Interviewer: How does an antibody grip a largely helical surface where oily side chains, which favor burial, sit beside charges that favor water? The target is a DUF4224 domain-containing protein from Entomomonas.

Its sequence: MSEVLDEDDVFRLTRRKHTKPQREVLDAMGIRYFVHPVDNVIIIPKSSIQIEDKTKVKRQPKWNDNG

The starting Fv, numbered sequentially along each chain: VH: QVQLVQSGAEVKKPGSSVKVSCKASGGPISKLTIGWVRQAPGQGLEWVGSVISSVDLINYARKFQGRVTITADKSSNIAYMELTSLRFEDTAVYYCARLKKFRSRGRGKSAYFTFDVWGQGTTVTVSS VL: QSALTQPPSASGSPGQSVTISCTGTYNEIGGYNNVSWYQQHAGKVPKLMIFEVSRRPSGVPDRFSGSKSGNTASLTVSGLQAEDEADYYCSSFVVFGLRTVFGGGTKLTVL

Designer: All structures and outcomes here come from computation, not experiment. Antibody residues are labelled heavy-chain or light-chain; the rest are the target's.

Interviewer: Heavy-chain S110 hydrogen-bonds to S48's backbone, light-chain G31 pairs backbones with I51, and light-chain F96 contacts D9, R12, L13 and I49. Would you expect heavy-chain S110I with light-chain G31N and F96S to destabilise the complex?

Designer: Yes, it is likely much destabilised. No reliable pose emerges. Losing the ring's packing may contribute, but no replacement is isolated.

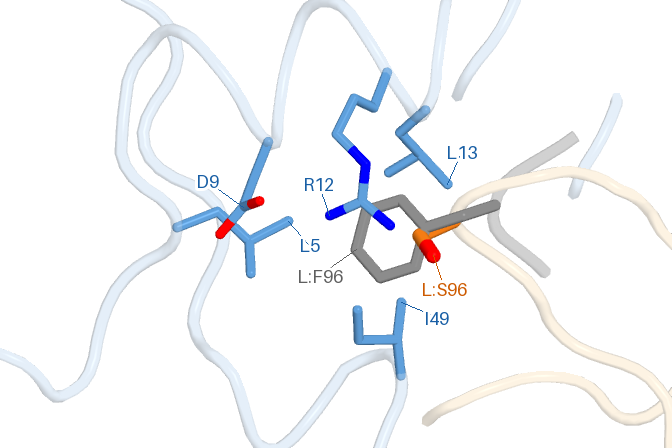
Light-chain F96S overlaid on the earlier pose near R12, L13 and I49, with old side chain gray, new orange and target blue. Throughout, dashed lines are the polar contacts of just the one model drawn; a bond that most other predictions lack is treated as absent in the text.

Interviewer: Heavy-chain A111 grazes M29, G30 and S48, heavy-chain F113 rests on M29, and light-chain G31 bonds to I51. What impact do heavy-chain A111P and F113K with light-chain G31S have?

Designer: Predicted binding strength decreases. Proline reaches I49, but the pose moves, the I51 and S48 bonds disappear, and light-chain V95 leaves L13 and I49. Those losses probably outweigh the gain.

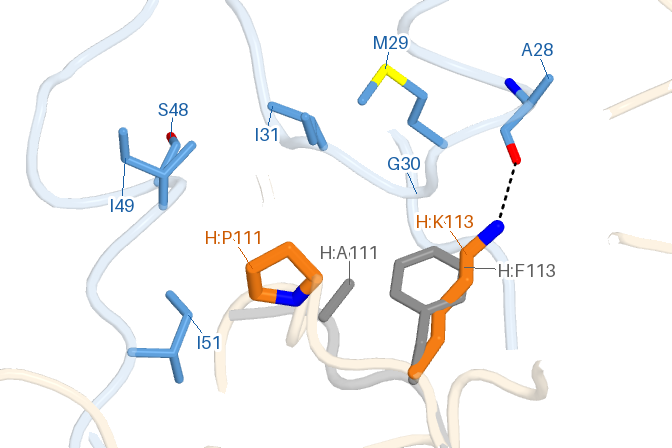
Heavy-chain A111P and F113K near M29 and I49.

Interviewer: Heavy-chain S54 and R103 skim A28 and G30 respectively; light-chain Y32 lies against I49 and Q50. Assume heavy-chain S54Y and R103H with light-chain Y32K. Does binding drop?

Designer: Yes, it's predicted to drop sharply. The placement is uncertain, so lost aromatic packing is only a possible cause.

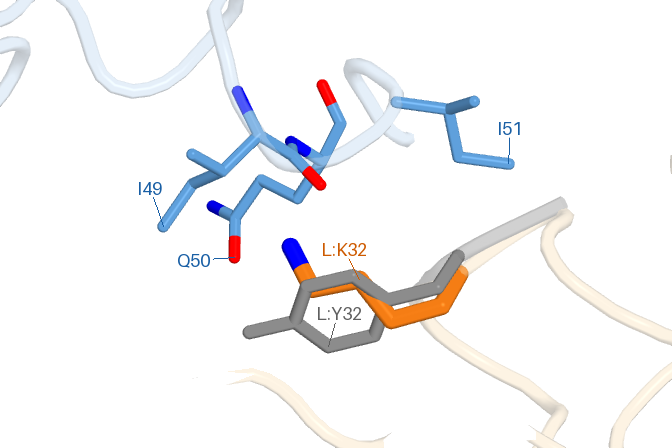
Light-chain Y32K overlaid on the earlier pose beside I49 and Q50.

Interviewer: Heavy-chain K101, in CDR-H3, touches M29 and G30. What would you expect K101R to do to binding?

Designer: Probably nothing. Arginine, also long and positive, keeps both contacts.

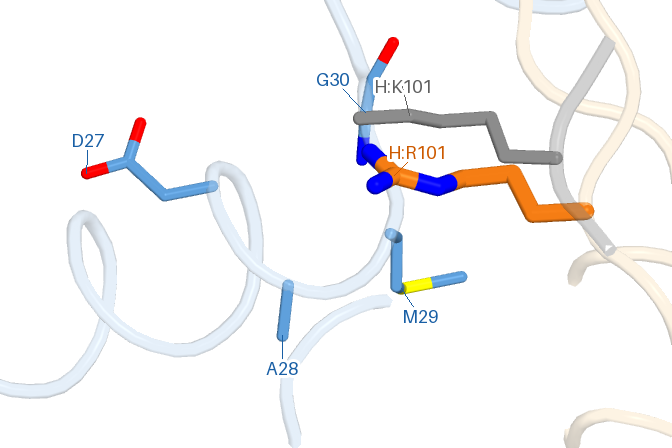
Heavy-chain K101R beside M29 and G30.

Interviewer: Heavy-chain I52 and S54 brush A28, the former also M29; light-chain Y26 has no stable contact. Is binding lost with heavy-chain I52F and S54V plus light-chain Y26N?

Designer: Yes, predicted binding declines. Larger side chains might crowd that helix, but there is no dependable pose to judge from.

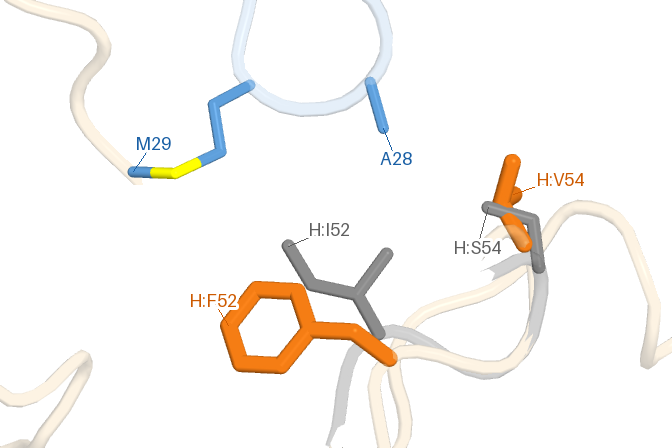
Heavy-chain I52F and S54V near A28 and M29.

Interviewer: Heavy-chain R107 has no lasting target contact. Where does R107K land relative to the incumbent, still the starting design?

Designer: On par, computationally. The lysine is also unengaged. In a shifted pose, heavy-chain K101 and K109 gain bonds to target backbone, without evident benefit.

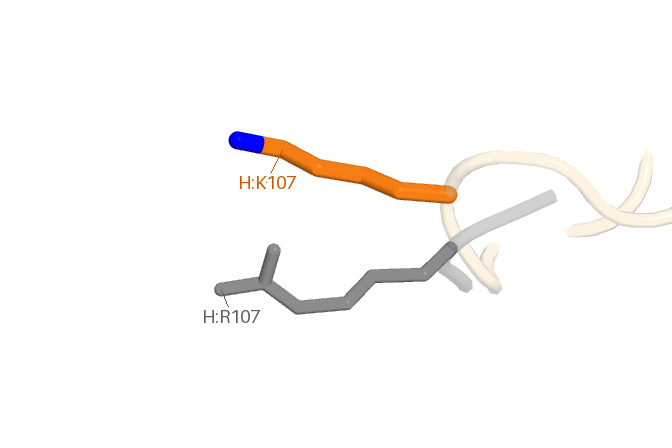
Heavy-chain R107K, with no target residue nearby.

Interviewer: Heavy-chain L57, in CDR-H2, leans on R15. Would you expect L57Y to destabilise the complex?

Designer: No, it is likely stabilised, and this becomes the incumbent. Tyrosine contacts T14, R15, V25 and M29 and hydrogen-bonds to L13's backbone, while heavy-chain K101 gains a bond to A28's. The ring plausibly fills space that leucine cannot, with its hydroxyl satisfying a polar backbone group.

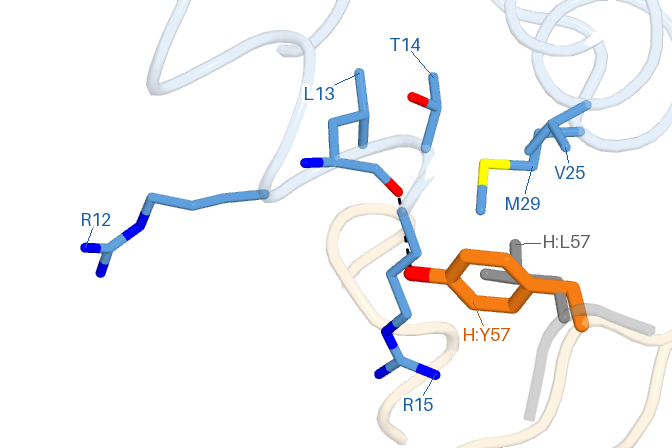
Heavy-chain L57Y among L13, T14, R15, V25 and M29.

Interviewer: Heavy-chain K109 only grazes R32 and S47. What is the impact of K109D?

Designer: Modelled binding strength is essentially unaffected, so it isn't kept. Aspartate forms a salt bridge with R32, perhaps only repaying the cost of shedding water.

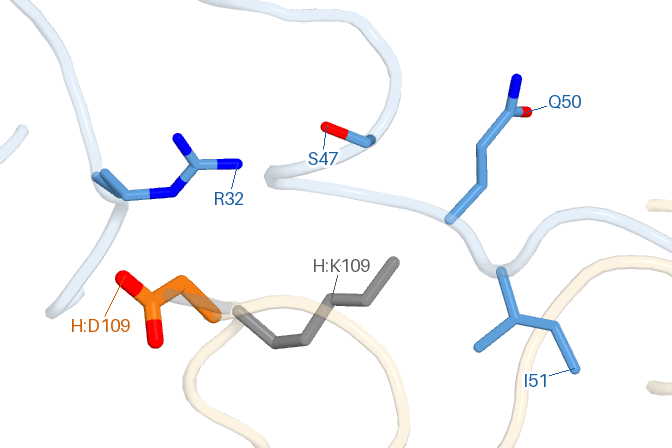
Heavy-chain K109D near R32 and S47.

Interviewer: Light-chain R55, in CDR-L2, has no regular target partner. Assume R55V. Does binding drop?

Designer: No, it's predicted to stay level, presumably because valine doesn't engage the target either.

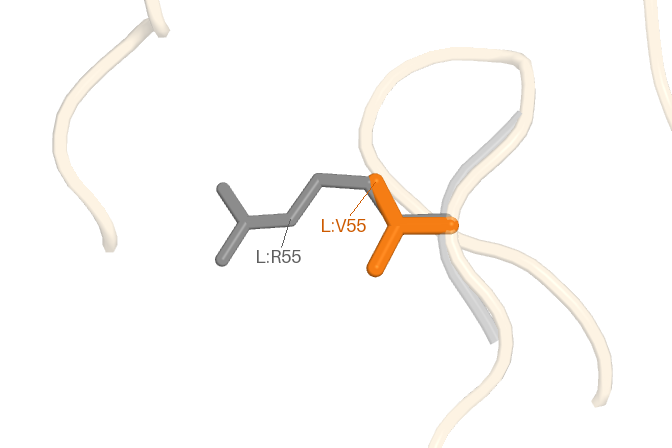
Light-chain R55V, with no target residue in range.

Interviewer: Heavy-chain N59 touches and hydrogen-bonds to R15; light-chain F51, in the framework, and S54 make no stable contact. What would heavy-chain N59K with light-chain F51D and S54W do to binding?

Designer: Probably weaken it. Lysine leaves R15 for D65, the pose shifts, and light-chain Y32 loses I49. Repulsion from R15 is plausible, though the light-chain replacements, still unengaged, could act indirectly.

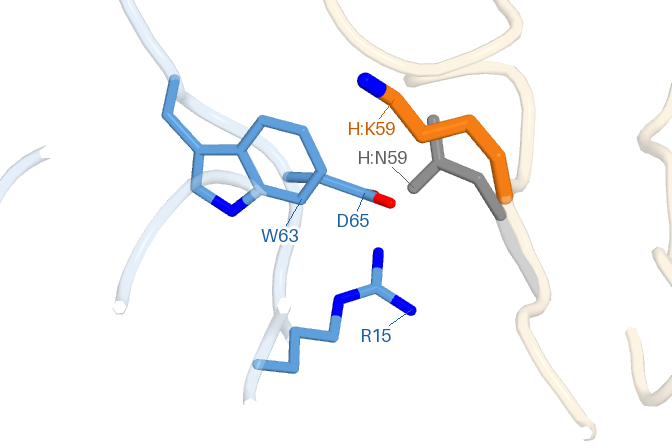
Heavy-chain N59K with R15, W63 and D65.

Interviewer: Light-chain S58 makes no persistent contact. Is binding lost with S58T?

Designer: No, it's preserved in the prediction, as suits a conservative replacement that also finds no partner.

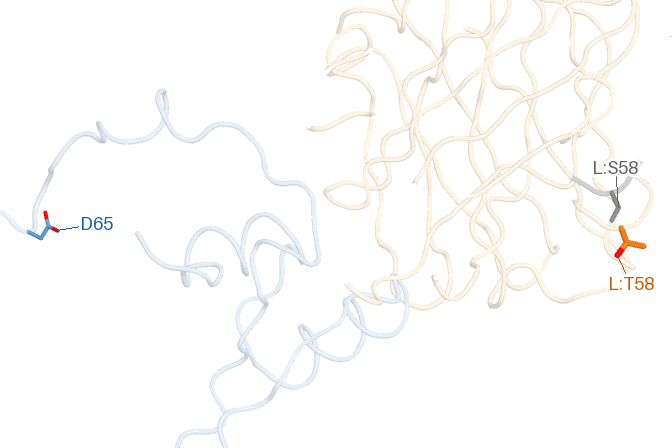
Light-chain S58T with D65.

Interviewer: Heavy-chain Y57 bridges L13 to V25 and M29, while the backbones of heavy-chain I58 and G108 bond to R15 and R32 respectively. Where does the heavy-chain Y57M, I58D, G108Y variant land?

Designer: Below the incumbent, by prediction. The pose moves; aspartate keeps the R15 bond, and the new tyrosine meets S47 and E52 instead of R32. Methionine retains only R15 and V25, so losing the ring and hydroxyl there may contribute.

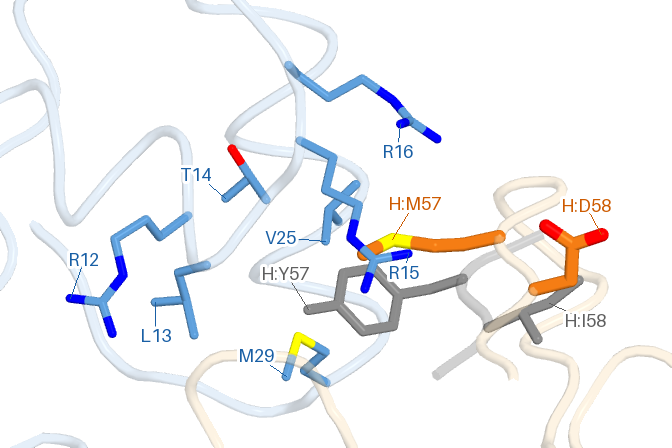
Heavy-chain Y57M and I58D near L13, R15 and V25.

Interviewer: Heavy-chain A111 now pairs backbones with G30, light-chain F96 contacts R12 and L13, and light-chain L98 lacks a steady partner. Would heavy-chain A111V with light-chain F96L and L98W destabilise the complex?

Designer: No, it is likely stabilised, and all three are kept. In an adjusted pose, valine touches I31 and pairs backbones with S48, leucine meets D9, R12 and I49, and tryptophan covers M29. Heavy-chain I52 also gains M29 as heavy-chain F113 withdraws. Better nonpolar fit may explain it, but the credit belongs to the group.

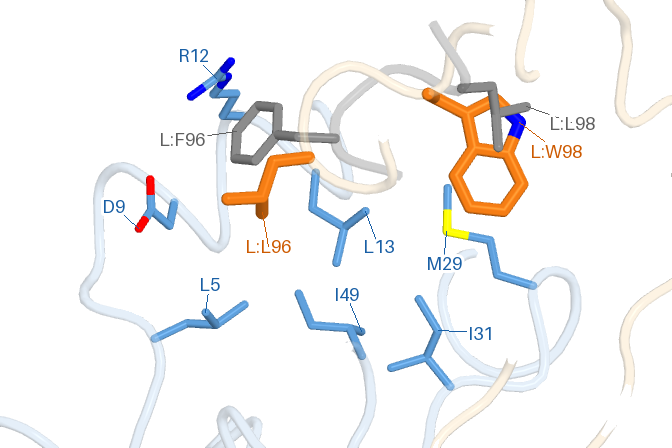
Light-chain F96L and L98W near R12, M29 and I49.

Interviewer: Heavy-chain I52 contacts M29, heavy-chain I58 bonds to R15, and light-chain V95 touches I49. What is the impact of heavy-chain I52L and I58V with light-chain V95P?

Designer: Computed binding strength decreases. The pose shifts and leucine meets A28 instead, while the R15 and I49 contacts survive. Less cover on M29, or proline straining CDR-L3, could be responsible.

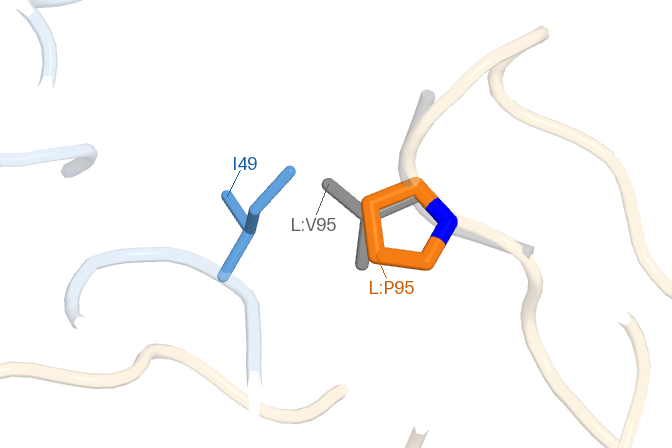
Light-chain V95P beside I49.

Interviewer: Heavy-chain Y57 still bridges L13 to M29, heavy-chain V111 touches I31 and S48, and light-chain W98 covers M29. Assume heavy-chain Y57L and V111A with light-chain W98Q. Does binding drop?

Designer: Yes, it's predicted to drop steeply. Leucine keeps only R15, and alanine loses I31 while holding S48. Glutamine touches M29 and bonds to L13's backbone, apparently too little to offset the lost packing.

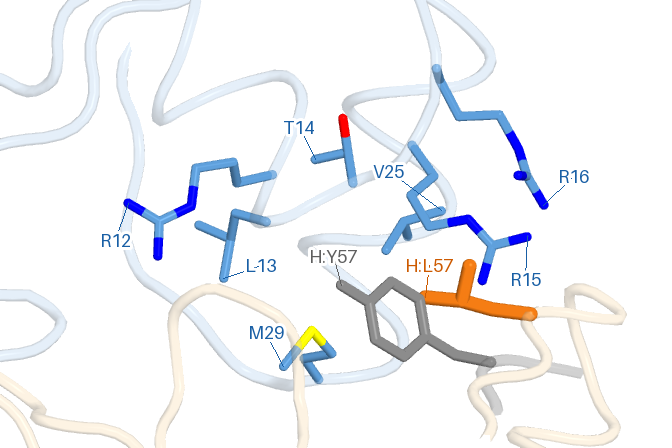
Heavy-chain Y57L near L13, R15, V25 and M29.

Interviewer: Heavy-chain S53 and S104 have no stable contacts; light-chain G97 skims R12 and R15. Where do heavy-chain S53P and S104P with light-chain G97D land?

Designer: Above the incumbent in the prediction, so all are carried forward. Aspartate forms a salt bridge with R12, and heavy-chain S110 pairs backbones with S47. The prolines don't engage the target but might stiffen their loops; these contributions can't be separated.

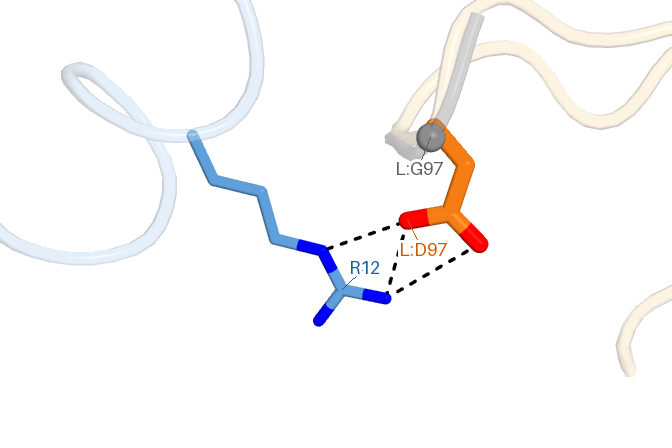
Light-chain G97D beside R12.

Interviewer: Heavy-chain K101 bonds to A28's backbone and touches G30. What would K101N do to binding, if anything?

Designer: Probably nothing. Asparagine bonds to M29's backbone instead, seemingly an even trade.

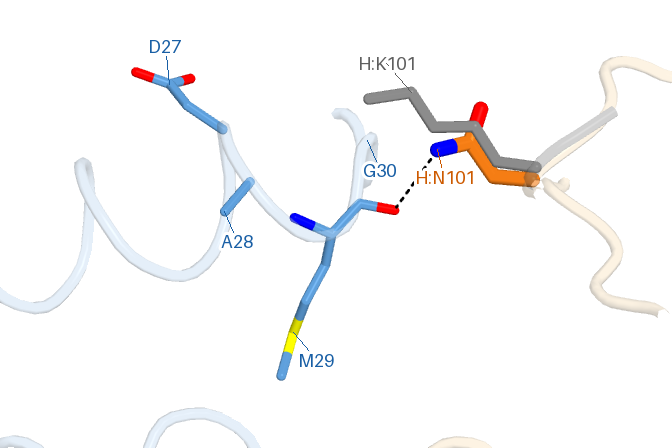
Heavy-chain K101N near A28, M29 and G30.

Interviewer: Heavy-chain N59 bonds to R15, heavy-chain F113 brushes M29, and light-chain L96 contacts D9 and R12. Is binding lost with heavy-chain N59D and F113Y plus light-chain L96I?

Designer: No, it's predicted to be preserved, and the incumbent stays. Aspartate forms a salt bridge with R15, tyrosine bonds to M29's backbone, and isoleucine adds I49. Losing the backbone pairing with S47 may offset these gains.

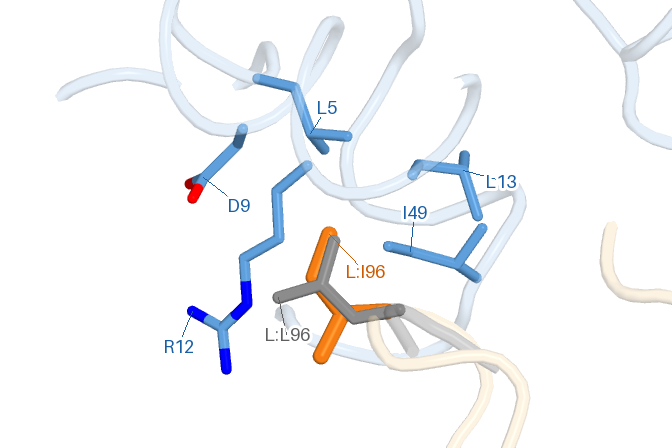
Light-chain L96I near D9, R12 and I49.

Interviewer: Which design comes out best overall?

Designer: The one with heavy-chain S53P, L57Y, S104P and A111V and light-chain F96L, G97D and L98W. It has a confidently modelled interface and is predicted to be far better than the start.

Its sequence: VH: QVQLVQSGAEVKKPGSSVKVSCKASGGPISKLTIGWVRQAPGQGLEWVGSVIPSVDYINYARKFQGRVTITADKSSNIAYMELTSLRFEDTAVYYCARLKKFRPRGRGKSVYFTFDVWGQGTTVTVSS VL: QSALTQPPSASGSPGQSVTISCTGTYNEIGGYNNVSWYQQHAGKVPKLMIFEVSRRPSGVPDRFSGSKSGNTASLTVSGLQAEDEADYYCSSFVVLDWRTVFGGGTKLTVL

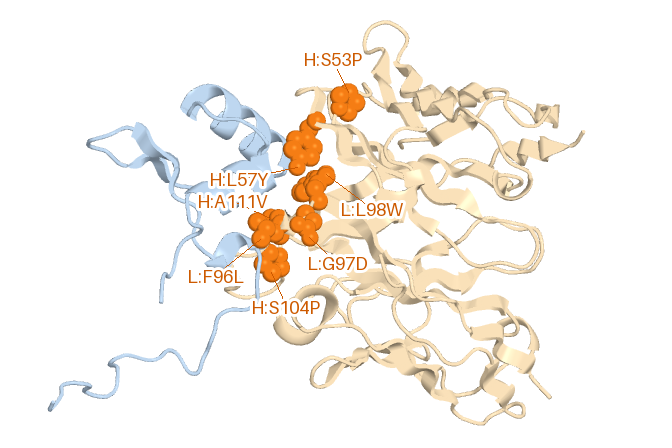
The final complex, target pale blue and binder pale orange, with side chains changed from the start as orange spheres.

Interviewer: What does this target want from a binder?

Designer: The predictions most clearly favor tyrosine at heavy-chain 57, reaching V25 and M29 while bonding to L13's backbone. On grouped evidence, they favor nonpolar cover: heavy-chain I52 and light-chain W98 on M29, heavy-chain V111 near I31, light-chain Y32 and V95 on I49, and leucine or isoleucine at light-chain 96.

Around that, they favor aspartate at light-chain 97 facing R12, asparagine or aspartate at heavy-chain 59 facing R15, and bonds to target backbone from heavy-chain S110 and light-chain G31. An added salt bridge alone need not help, and the single replacements away from the interface change little. They disfavor combinations that put lysine opposite R15, add bulk beside A28, or trade the nonpolar packing for small or polar side chains.